Let us begin with the surface that this binder covered. It was a small, strongly basic face of a MerR-like helix-turn-helix DNA-binding domain protein, where a turn between two strands stood beside arginine-bearing helices. The binder was an antibody Fv, one heavy-chain and one light-chain variable domain. Everything here, the structures and the verdicts on binding alike, came from a structure prediction model and not from the lab.

The target read: MQSRYTQVADAELLTVGQAAAELGVHGDTIRRWAKAGKIFEIRTPTGHRRFRAPDIAAIKNGDCSDPPGSE

The binder we started from, heavy-chain then light-chain: VH: QVQLQESGGDLVKPGGSLRLSCAASGFTFSKSAMNWVRQAPGKGLEWLSSIDNSGSFINYADSVKGRFTISRDNAKNSLYLQMNSLRAEDTAVYYCARIDIYGDIAGAFQYWGQGTLVTVSS VL: QSALTQPPSASGSPGQSVTISCTGTSSNIGYYDDVSWYQQHPGKAPKLMIYEDSERPSGVPDRFSGSKSGNTASLTVSGLQAEDEADYFCSSSDDNLKYVFGGGTKLTVL

The two are predicted to dock like this:
């Protein structure tokens, strides 16, 4: 799952809060989804969580590969 | 259990050099981002440098850029800080600190060494 | 001079709550979701209390809570106990993946 920060900088990267806002969920849900492998998570060289904007957009529009089920 | 132990702190004169080491055990060192953070006596914390798990990303605070060099040896589970052109304001306790790049605790210094004292004085 | 502004001191009585502020800019605290808080007792290394604005590491009591609004992060310590007397530092990263710390707050339990 880990890749180098410079190798994935081609796409706009969102923080946990930005991804949560795009999907209308809390940041805890984004972290839980990332831990479960439901969304692709990038770690910066310093270990911070980031998400590619196209991946989040795909989930928002119903094109996501693994949307979380109803809780 | 995670252990980090700094060594190499000493009394040096201004303009001198010193090399600090941080020995790591109890975790997969090659999956960790490592950092140096210092604290002058009676003062706050100052981040100095980061190095990612492979050594391909290195970052410095402006206060030490060009004078200090971070490096790591993953085979020896060791982190280093080469300090050149030392100044009185470099007097501090120097800590190594670990981030588990793949862990649940993202982007924060969960584990710290005990610190090693560097004194720069005439 | 630190990049993040904290009050130099705070105090409360046992059992009460205290909130410590940490103010940065829209380029660090206001943009990234990565505020962390560290507790430091005299002569000891810092201990991580909060990461990612509001998450607690395992073993940190839930009376420590973090929050953020705009460019200001807050650490709230409820149910104050004598051992909470320590220095508290906030930290955030910036656009260049450099870390900045607040200047620290000395918390006194009266």

Residues are counted straight along each chain. In the starting model, the heavy-chain's third loop ran along target residues Arg43 to Arg49, while its second loop reached Pro45 and Arg4. The light-chain covered Thr15, Gly17, Arg31 and His48. That starting design was our first parent sequence.

The first round was a single light-chain substitution, E52R. Glu52 lay against target Arg31 and Arg49 and formed salt bridges with both. The E52R variant was predicted to bind the target much worse, so the parent sequence stayed. The model found no placement it could trust, so there were no new contacts to read. The likely reason is charge: an arginine there would repel the two arginines that the glutamate had attracted.

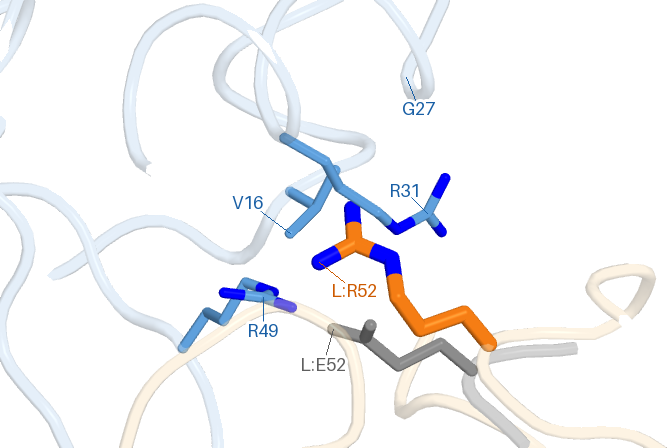
Light-chain E52R laid onto the earlier design's pose, with the old side chain gray, the new one orange and target residues Val16, Gly27, Arg31 and Arg49 blue. Only one of the repeated predictions is pictured each time, with dashes for its possible hydrogen bonds; the discussion ignores those that don't recur across predictions.

The second round joined three heavy-chain substitutions, S50D + I101V + G107M. Ser50 only grazed target Thr46. Ile101 made a hydrogen bond to Arg43 through its own backbone, and Gly107 shared a backbone-to-backbone hydrogen bond with Gly47. With S50D + I101V + G107M, the predicted association with the target seemed to deteriorate badly, and the parent sequence was kept. Again the model offered no reliable placement. Methionine is far larger than glycine and may have crowded the turn, but this round could not separate the three changes.

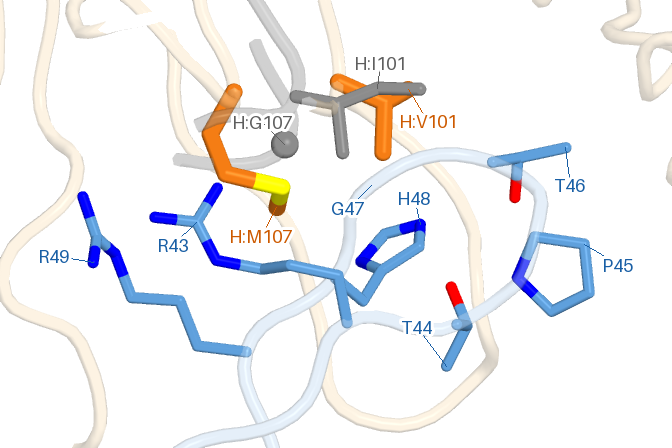
Heavy-chain I101V and G107M beside target residues Arg43 to Arg49.

Round three stayed in the same heavy-chain loop with I101F + G103P. Both old residues made hydrogen bonds to target Arg43 through their backbones. Against the parent sequence, I101F + G103P was predicted to leave a far poorer binder, and it was not carried forward. No dependable interface came back. Proline stiffens a backbone and cannot offer the N–H that other residues have, so it may have spoiled the loop's shape, though the phenylalanine could have contributed too.

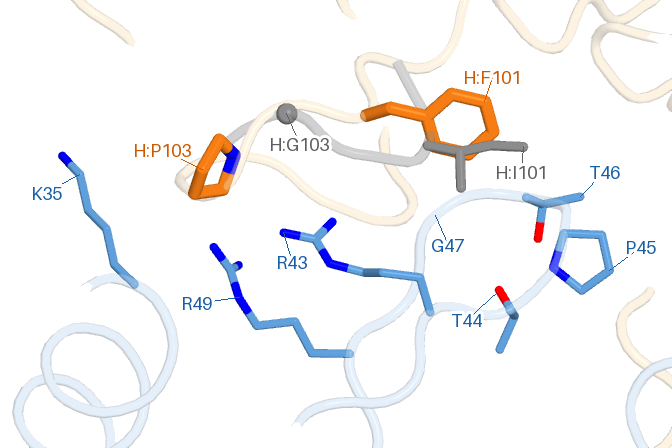
Heavy-chain I101F and G103P, with target residues Lys35, Arg43 to Gly47 and Arg49 drawn.

Round four put one heavy-chain substitution on its own, G107L. The glycine still had its backbone-to-backbone hydrogen bond with target Gly47. Against the parent sequence, the G107L variant lost heavily on predicted affinity, and the parent stayed in place. The model could not settle the complex. This time nothing else had changed, so the loss belonged to the leucine; its bulk was probably too much for a spot so close to the target's turn.

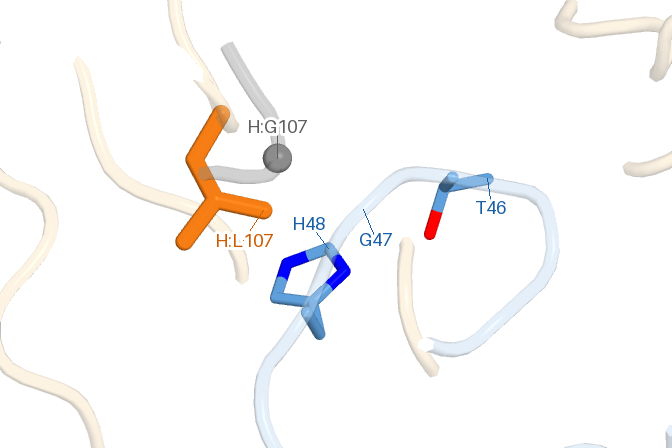
Heavy-chain G107L near target residues Thr46, Gly47 and His48.

In round five we moved to the light-chain's first loop, with Y32M. Tyr32 rested against target Thr15. Predicted affinity for the Y32M variant went up, and it became the new parent sequence. Met32 now lay against His48, while the neighboring light-chain Tyr31 took over the contact with Thr15. There were costs: heavy-chain Ile99 lost its firm contact with Thr46, Gly107 lost its bond to Gly47, and light-chain Leu97 came away from Thr44. A plausible reading is that the flexible, greasy methionine suited the face of His48, and that the gain outweighed those losses.

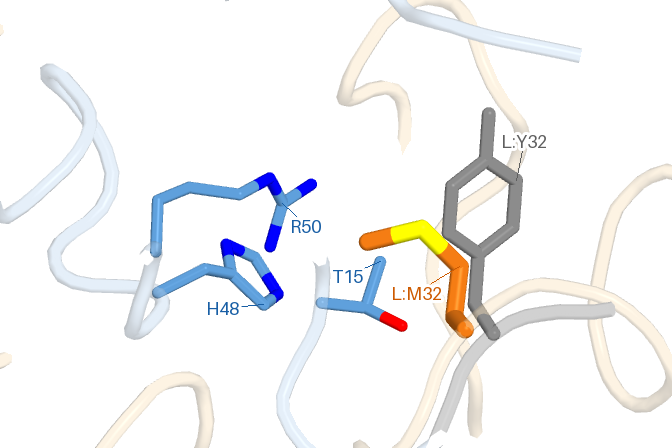
Light-chain Y32M with target residues Thr15, His48 and Arg50.

Round six was the heavy-chain substitution F57Y. Phe57, in the second loop, lay against target Tyr5 and Pro45. The F57Y variant was predicted to bind the target about as well, and the parent sequence was retained. Tyr57 kept Pro45 but no longer held Tyr5, while light-chain Leu97 regained Thr44. Both side chains carry an aromatic ring, which is probably what mattered against the proline; the added hydroxyl brought no visible benefit.

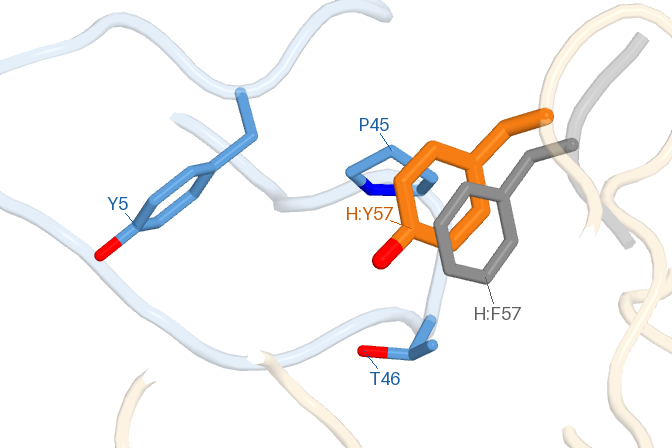
Heavy-chain F57Y against target residues Tyr5, Pro45 and Thr46.

Round seven combined D52N + I99T + D100S, all heavy-chain. Asp52 sat against target Pro45, Ile99 skimmed Thr46, and Asp100 skimmed Arg43. With D52N + I99T + D100S, the predicted association seemed to deteriorate, and the parent sequence held its place. Yet the contacts hardly moved: Asn52 still met Pro45, Thr99 still brushed Thr46, and Ser100 lightly touched Arg43, Thr46 and Gly47. What had gone was two negative charges facing a basic surface, a reasonable suspect, although the three effects could not be told apart.

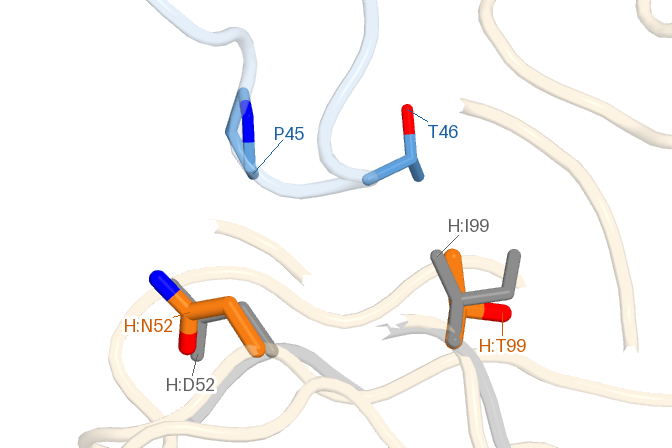
Heavy-chain D52N and I99T near target residues Pro45 and Thr46.

Round eight returned to heavy-chain position 107 with G107A + Q110R. By now Gly107 made only light contact with target Thr46, Gly47 and His48, and Gln110 had no steady contact at all. Against the parent sequence, G107A + Q110R was predicted to leave a better binder, and it became the new parent. Ala107 settled against His48, although neighboring Ala106 lost its contact with Arg49. Arg110 still touched nothing steadily. Alanine's single methyl may have added contact without leucine's bulk, but the share due to Q110R remained unknown.

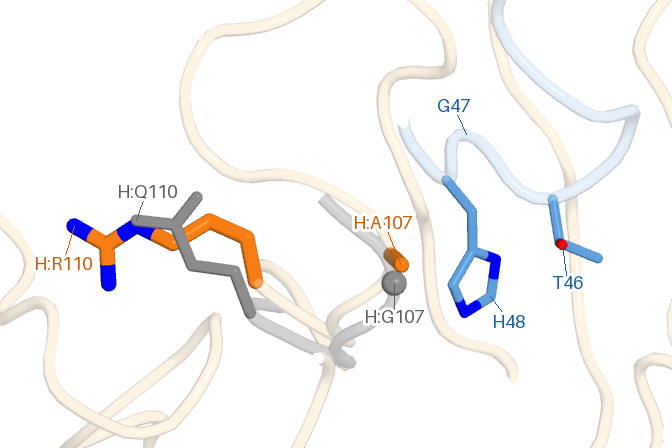
Heavy-chain G107A and Q110R, with target residues Thr46, Gly47 and His48.

Round nine changed both chains, heavy-chain G103S + light-chain E55H. Gly103 had its backbone hydrogen bond to target Arg43. Glu55 made a salt bridge with Arg31 but also sat near Asp28, which carries the same charge. Against the parent sequence, the G103S + E55H variant tied on predicted affinity, so the parent was unchanged. Ser103 kept the backbone bond, His55 formed a hydrogen bond with Asp28, and light-chain Glu52 picked up the salt bridge with Arg31. Relief from the repulsion may simply have balanced the salt bridge lost at position 55.

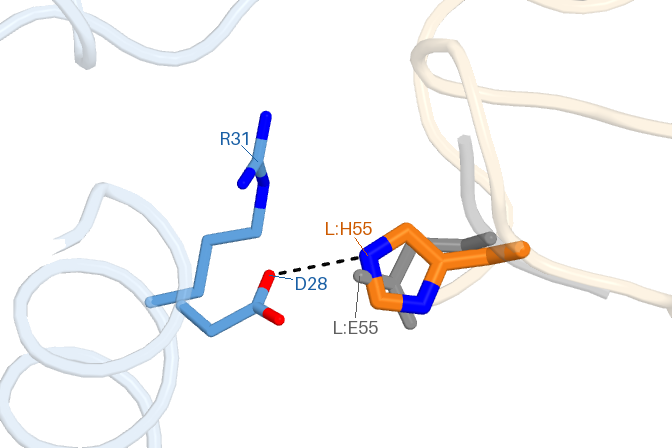
Light-chain E55H with target residues Asp28 and Arg31.

Round ten was all light-chain: Y51N + L97W + Y99S. Tyr51 had no steady target contact, Leu97 lay against target Tyr5 and Thr44, and Tyr99 lay against Thr46. Predicted affinity for the Y51N + L97W + Y99S variant went down, and the parent sequence stayed. Trp97 spread over Tyr5, Thr44, Thr46 and His48, and Glu52 touched Arg49, but Ser99 reached nothing and Met32 lost His48. The wider tryptophan contact evidently did not make up the difference; losing the tyrosine ring at 99 is one possible cause among the three changes.

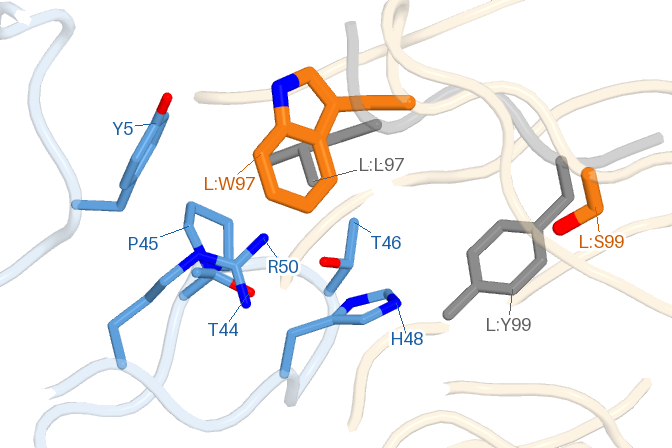
Light-chain L97W and Y99S around target residues Tyr5, Thr44 to Thr46, His48 and Arg50.

Round eleven brought heavy-chain D52S + Y102L together with light-chain Y51L. Asp52 rested against target Pro45, Tyr102 against Arg43, and Tyr51 again touched nothing steadily. The D52S + Y102L + Y51L variant was predicted to bind the target much worse, and it was dropped. The model gave no interface worth interpreting. The set removed a negative charge and an aromatic ring that faced the target, and either loss could have hurt.

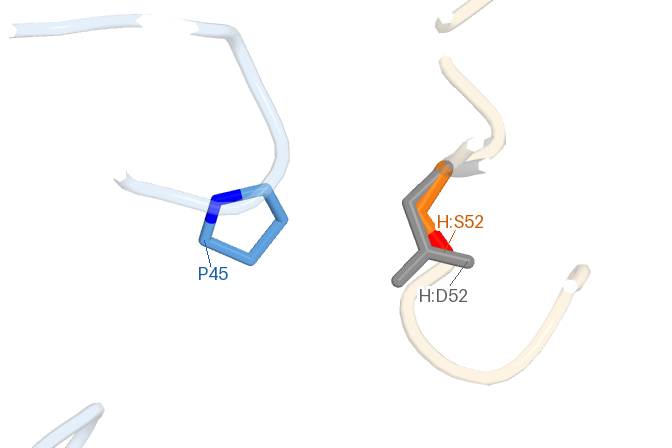
Heavy-chain D52S laid onto the earlier design's pose, near target residue Pro45.

Round twelve was heavy-chain I99Y + G103R with light-chain S26K. Ile99 brushed target Thr46, Gly103 held its backbone bond to Arg43, and Ser26 had no steady contact. With I99Y + G103R + S26K, the predicted association seemed to deteriorate sharply, and the parent sequence remained. Once more the placement was unreliable. Serine had been tolerated at 103 in round nine, so the trouble there, if it was there, may have been arginine's size and its charge beside Arg43.

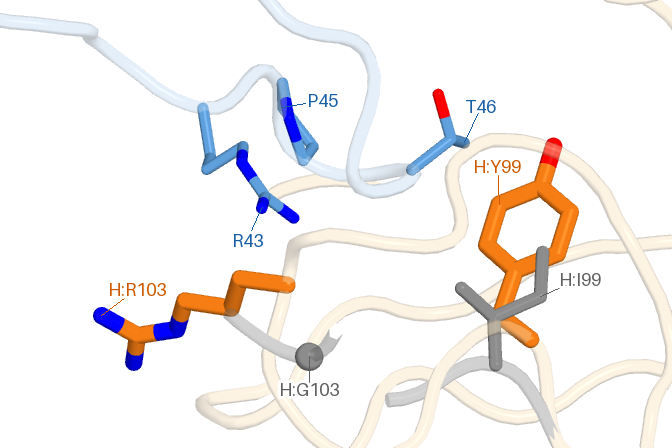
Heavy-chain I99Y and G103R laid onto the earlier design's pose, with target residues Arg43, Pro45 and Thr46.

Round thirteen paired heavy-chain F29S + I101R with light-chain E55H, seen before. Phe29 had no steady contact. Ile101 made its backbone bond to target Arg43 and lay against Gly47, and Glu55 was again near Asp28 while bridging to Arg31. Against the parent sequence, F29S + I101R + E55H was predicted to leave a better binder, and it became the new parent. Arg101 kept the backbone bond, and its side chain added hydrogen bonds to the backbone of Arg43 and Thr44 and lay along Pro45. His55 bonded to Asp28, and Glu52 bridged to Arg31. The long, polar arginine probably helped by reaching that backbone, though the round did not isolate it.

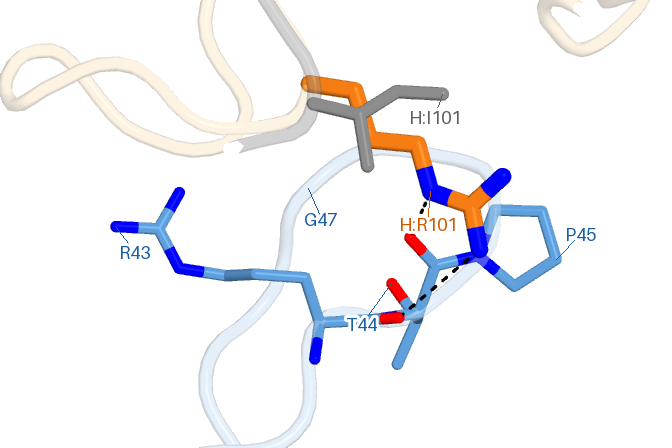
Heavy-chain I101R with target residues Arg43, Thr44, Pro45 and Gly47.

Round fourteen was heavy-chain S30T + A33V with light-chain N28D. Only Ala33 touched the target, at Thr46. Against the parent sequence, the S30T + A33V + N28D variant lost heavily on predicted affinity, and the parent was kept. The whole binder shifted. Val33 merely grazed Pro45 and Thr46; Ala107 moved onto Thr46 and Gly47, and light-chain Asp94 gained a backbone bond to Thr46. Asp52 lost Pro45, Met32 lost His48, and light-chain Asp33 lost its bond to Gly17. Valine's extra bulk may have pushed the binder aside, but the other two changes could not be excluded.

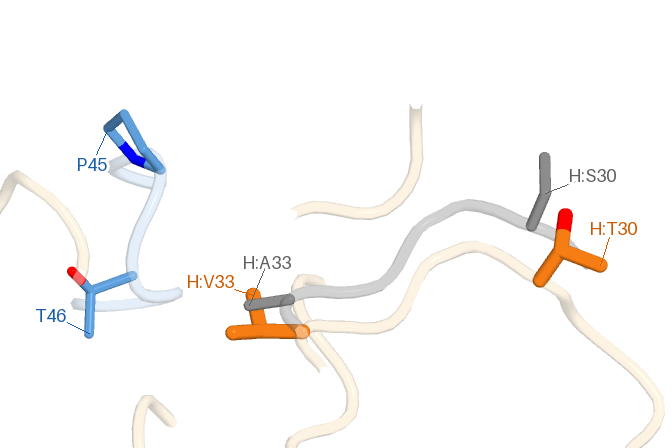
Heavy-chain A33V and S30T near target residues Pro45 and Thr46.

Round fifteen was light-chain Y31D alone. Tyr31 lay against target Thr15. Predicted affinity for the Y31D variant went down, and the parent sequence stayed. Asp31 scarcely met Thr15, and the binder shifted again. Light-chain Asp94 and Asp95 gained backbone bonds to Thr46, and Asp95 touched Thr44, but Asp52 lost Pro45 while Met32 and Leu97 lost His48. The small, charged aspartate probably could not replace the broad tyrosine ring.

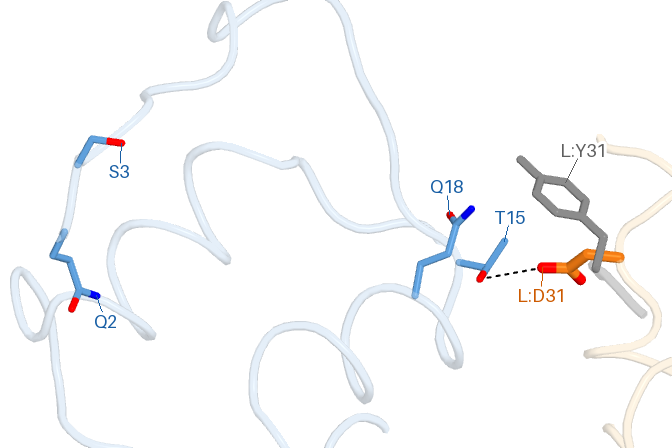
Light-chain Y31D near target residues Gln2, Ser3, Thr15 and Gln18.

Round sixteen was light-chain S93R, also alone. Ser93 made a hydrogen bond to target His48. The S93R variant was predicted to bind the target much worse, and it was not adopted. No trustworthy placement emerged. A long, positively charged side chain was probably a poor fit where a small serine had sat close to His48.

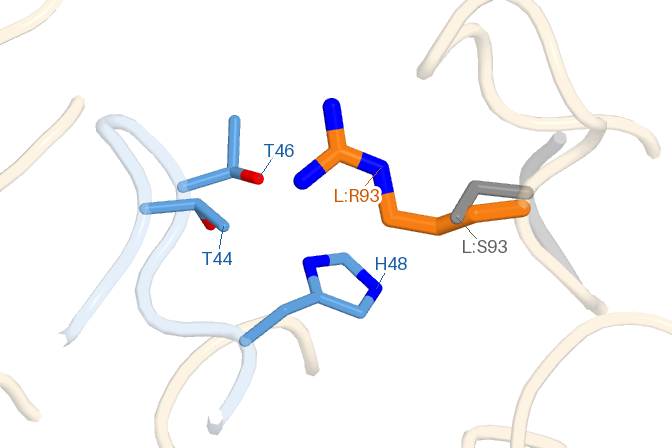
Light-chain S93R laid onto the earlier design's pose, with target residues Thr44, Thr46 and His48.

Round seventeen joined heavy-chain S54G with light-chain N28D. Neither old residue had a steady contact in this parent, although Ser54 had bonded to target Arg4 in the starting model. With S54G + N28D, the predicted association seemed to deteriorate greatly, and the parent sequence stood. The binder shifted: heavy-chain Asp104 lost its salt bridge with Lys35, Tyr31 lost Thr15, and Met32 lost His48. Light-chain Asp53 gained a salt bridge with Arg31, and Tyr99 met His48. The contacts did not show why two such quiet positions mattered so much.

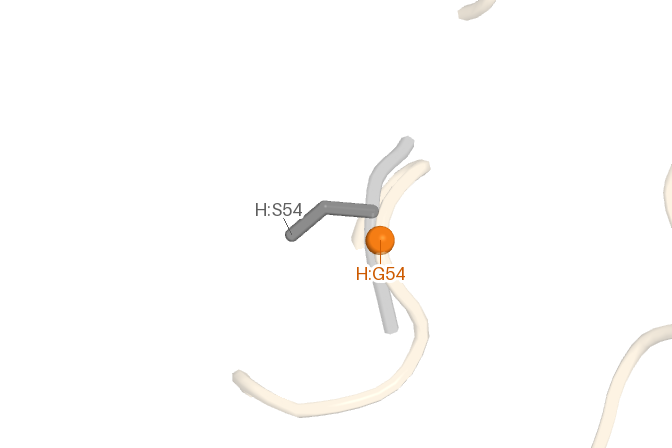
Heavy-chain S54G, with the old binder laid onto the new pose and no target residue close enough to be drawn.

That was the last round, so the overall best was the parent from round thirteen. It carried Y32M and E55H in the light-chain and F29S, I101R, G107A and Q110R in the heavy-chain. It was predicted to bind far better than the start, with moderate confidence in its modeled interface.

The final binder, heavy-chain then light-chain: VH: QVQLQESGGDLVKPGGSLRLSCAASGFTSSKSAMNWVRQAPGKGLEWLSSIDNSGSFINYADSVKGRFTISRDNAKNSLYLQMNSLRAEDTAVYYCARIDRYGDIAAAFRYWGQGTLVTVSS VL: QSALTQPPSASGSPGQSVTISCTGTSSNIGYMDDVSWYQQHPGKAPKLMIYEDSHRPSGVPDRFSGSKSGNTASLTVSGLQAEDEADYFCSSSDDNLKYVFGGGTKLTVL

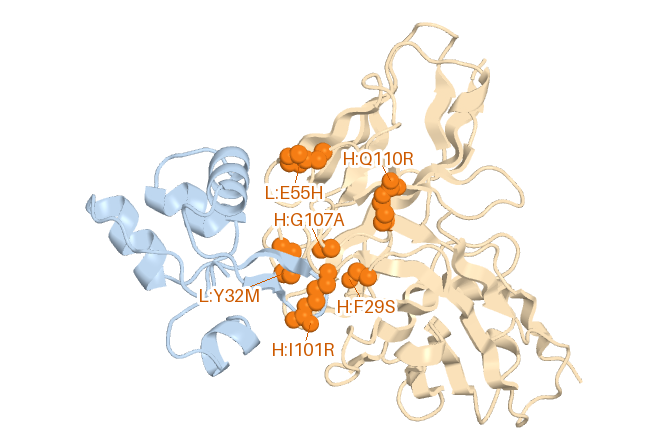
The whole final complex, target pale blue and binder pale orange, with the side chains that differ from the start as orange spheres.

So what did this target want from a binder, as far as the predictions went? They favored a negative charge at light-chain 52, facing Arg31 and Arg49. They favored a tyrosine at light-chain 31 for Thr15, a methionine at 32 for His48, and a small serine at 93. In the heavy-chain, they favored a very small residue at 107, where leucine clearly failed and alanine came with a gain, and an aromatic ring at 57 against Pro45.

Other lessons were more tentative, because the changes came in groups. Arginine at heavy-chain 101 looked useful for reaching the target's backbone. Glycine at 103 seemed safest, with serine tolerated but proline and arginine both found in failed sets. Alanine at 33, the acid at 52 and the tyrosines at heavy-chain 102 and light-chain 99 seemed worth keeping, as did light-chain Asn28, whose change to aspartate appeared in two heavy losses. Above all, the predictions warned against bulk at the tight turn and against positive charge set beside the target's own, unless, as perhaps at 101, the side chain could find backbone to bond with.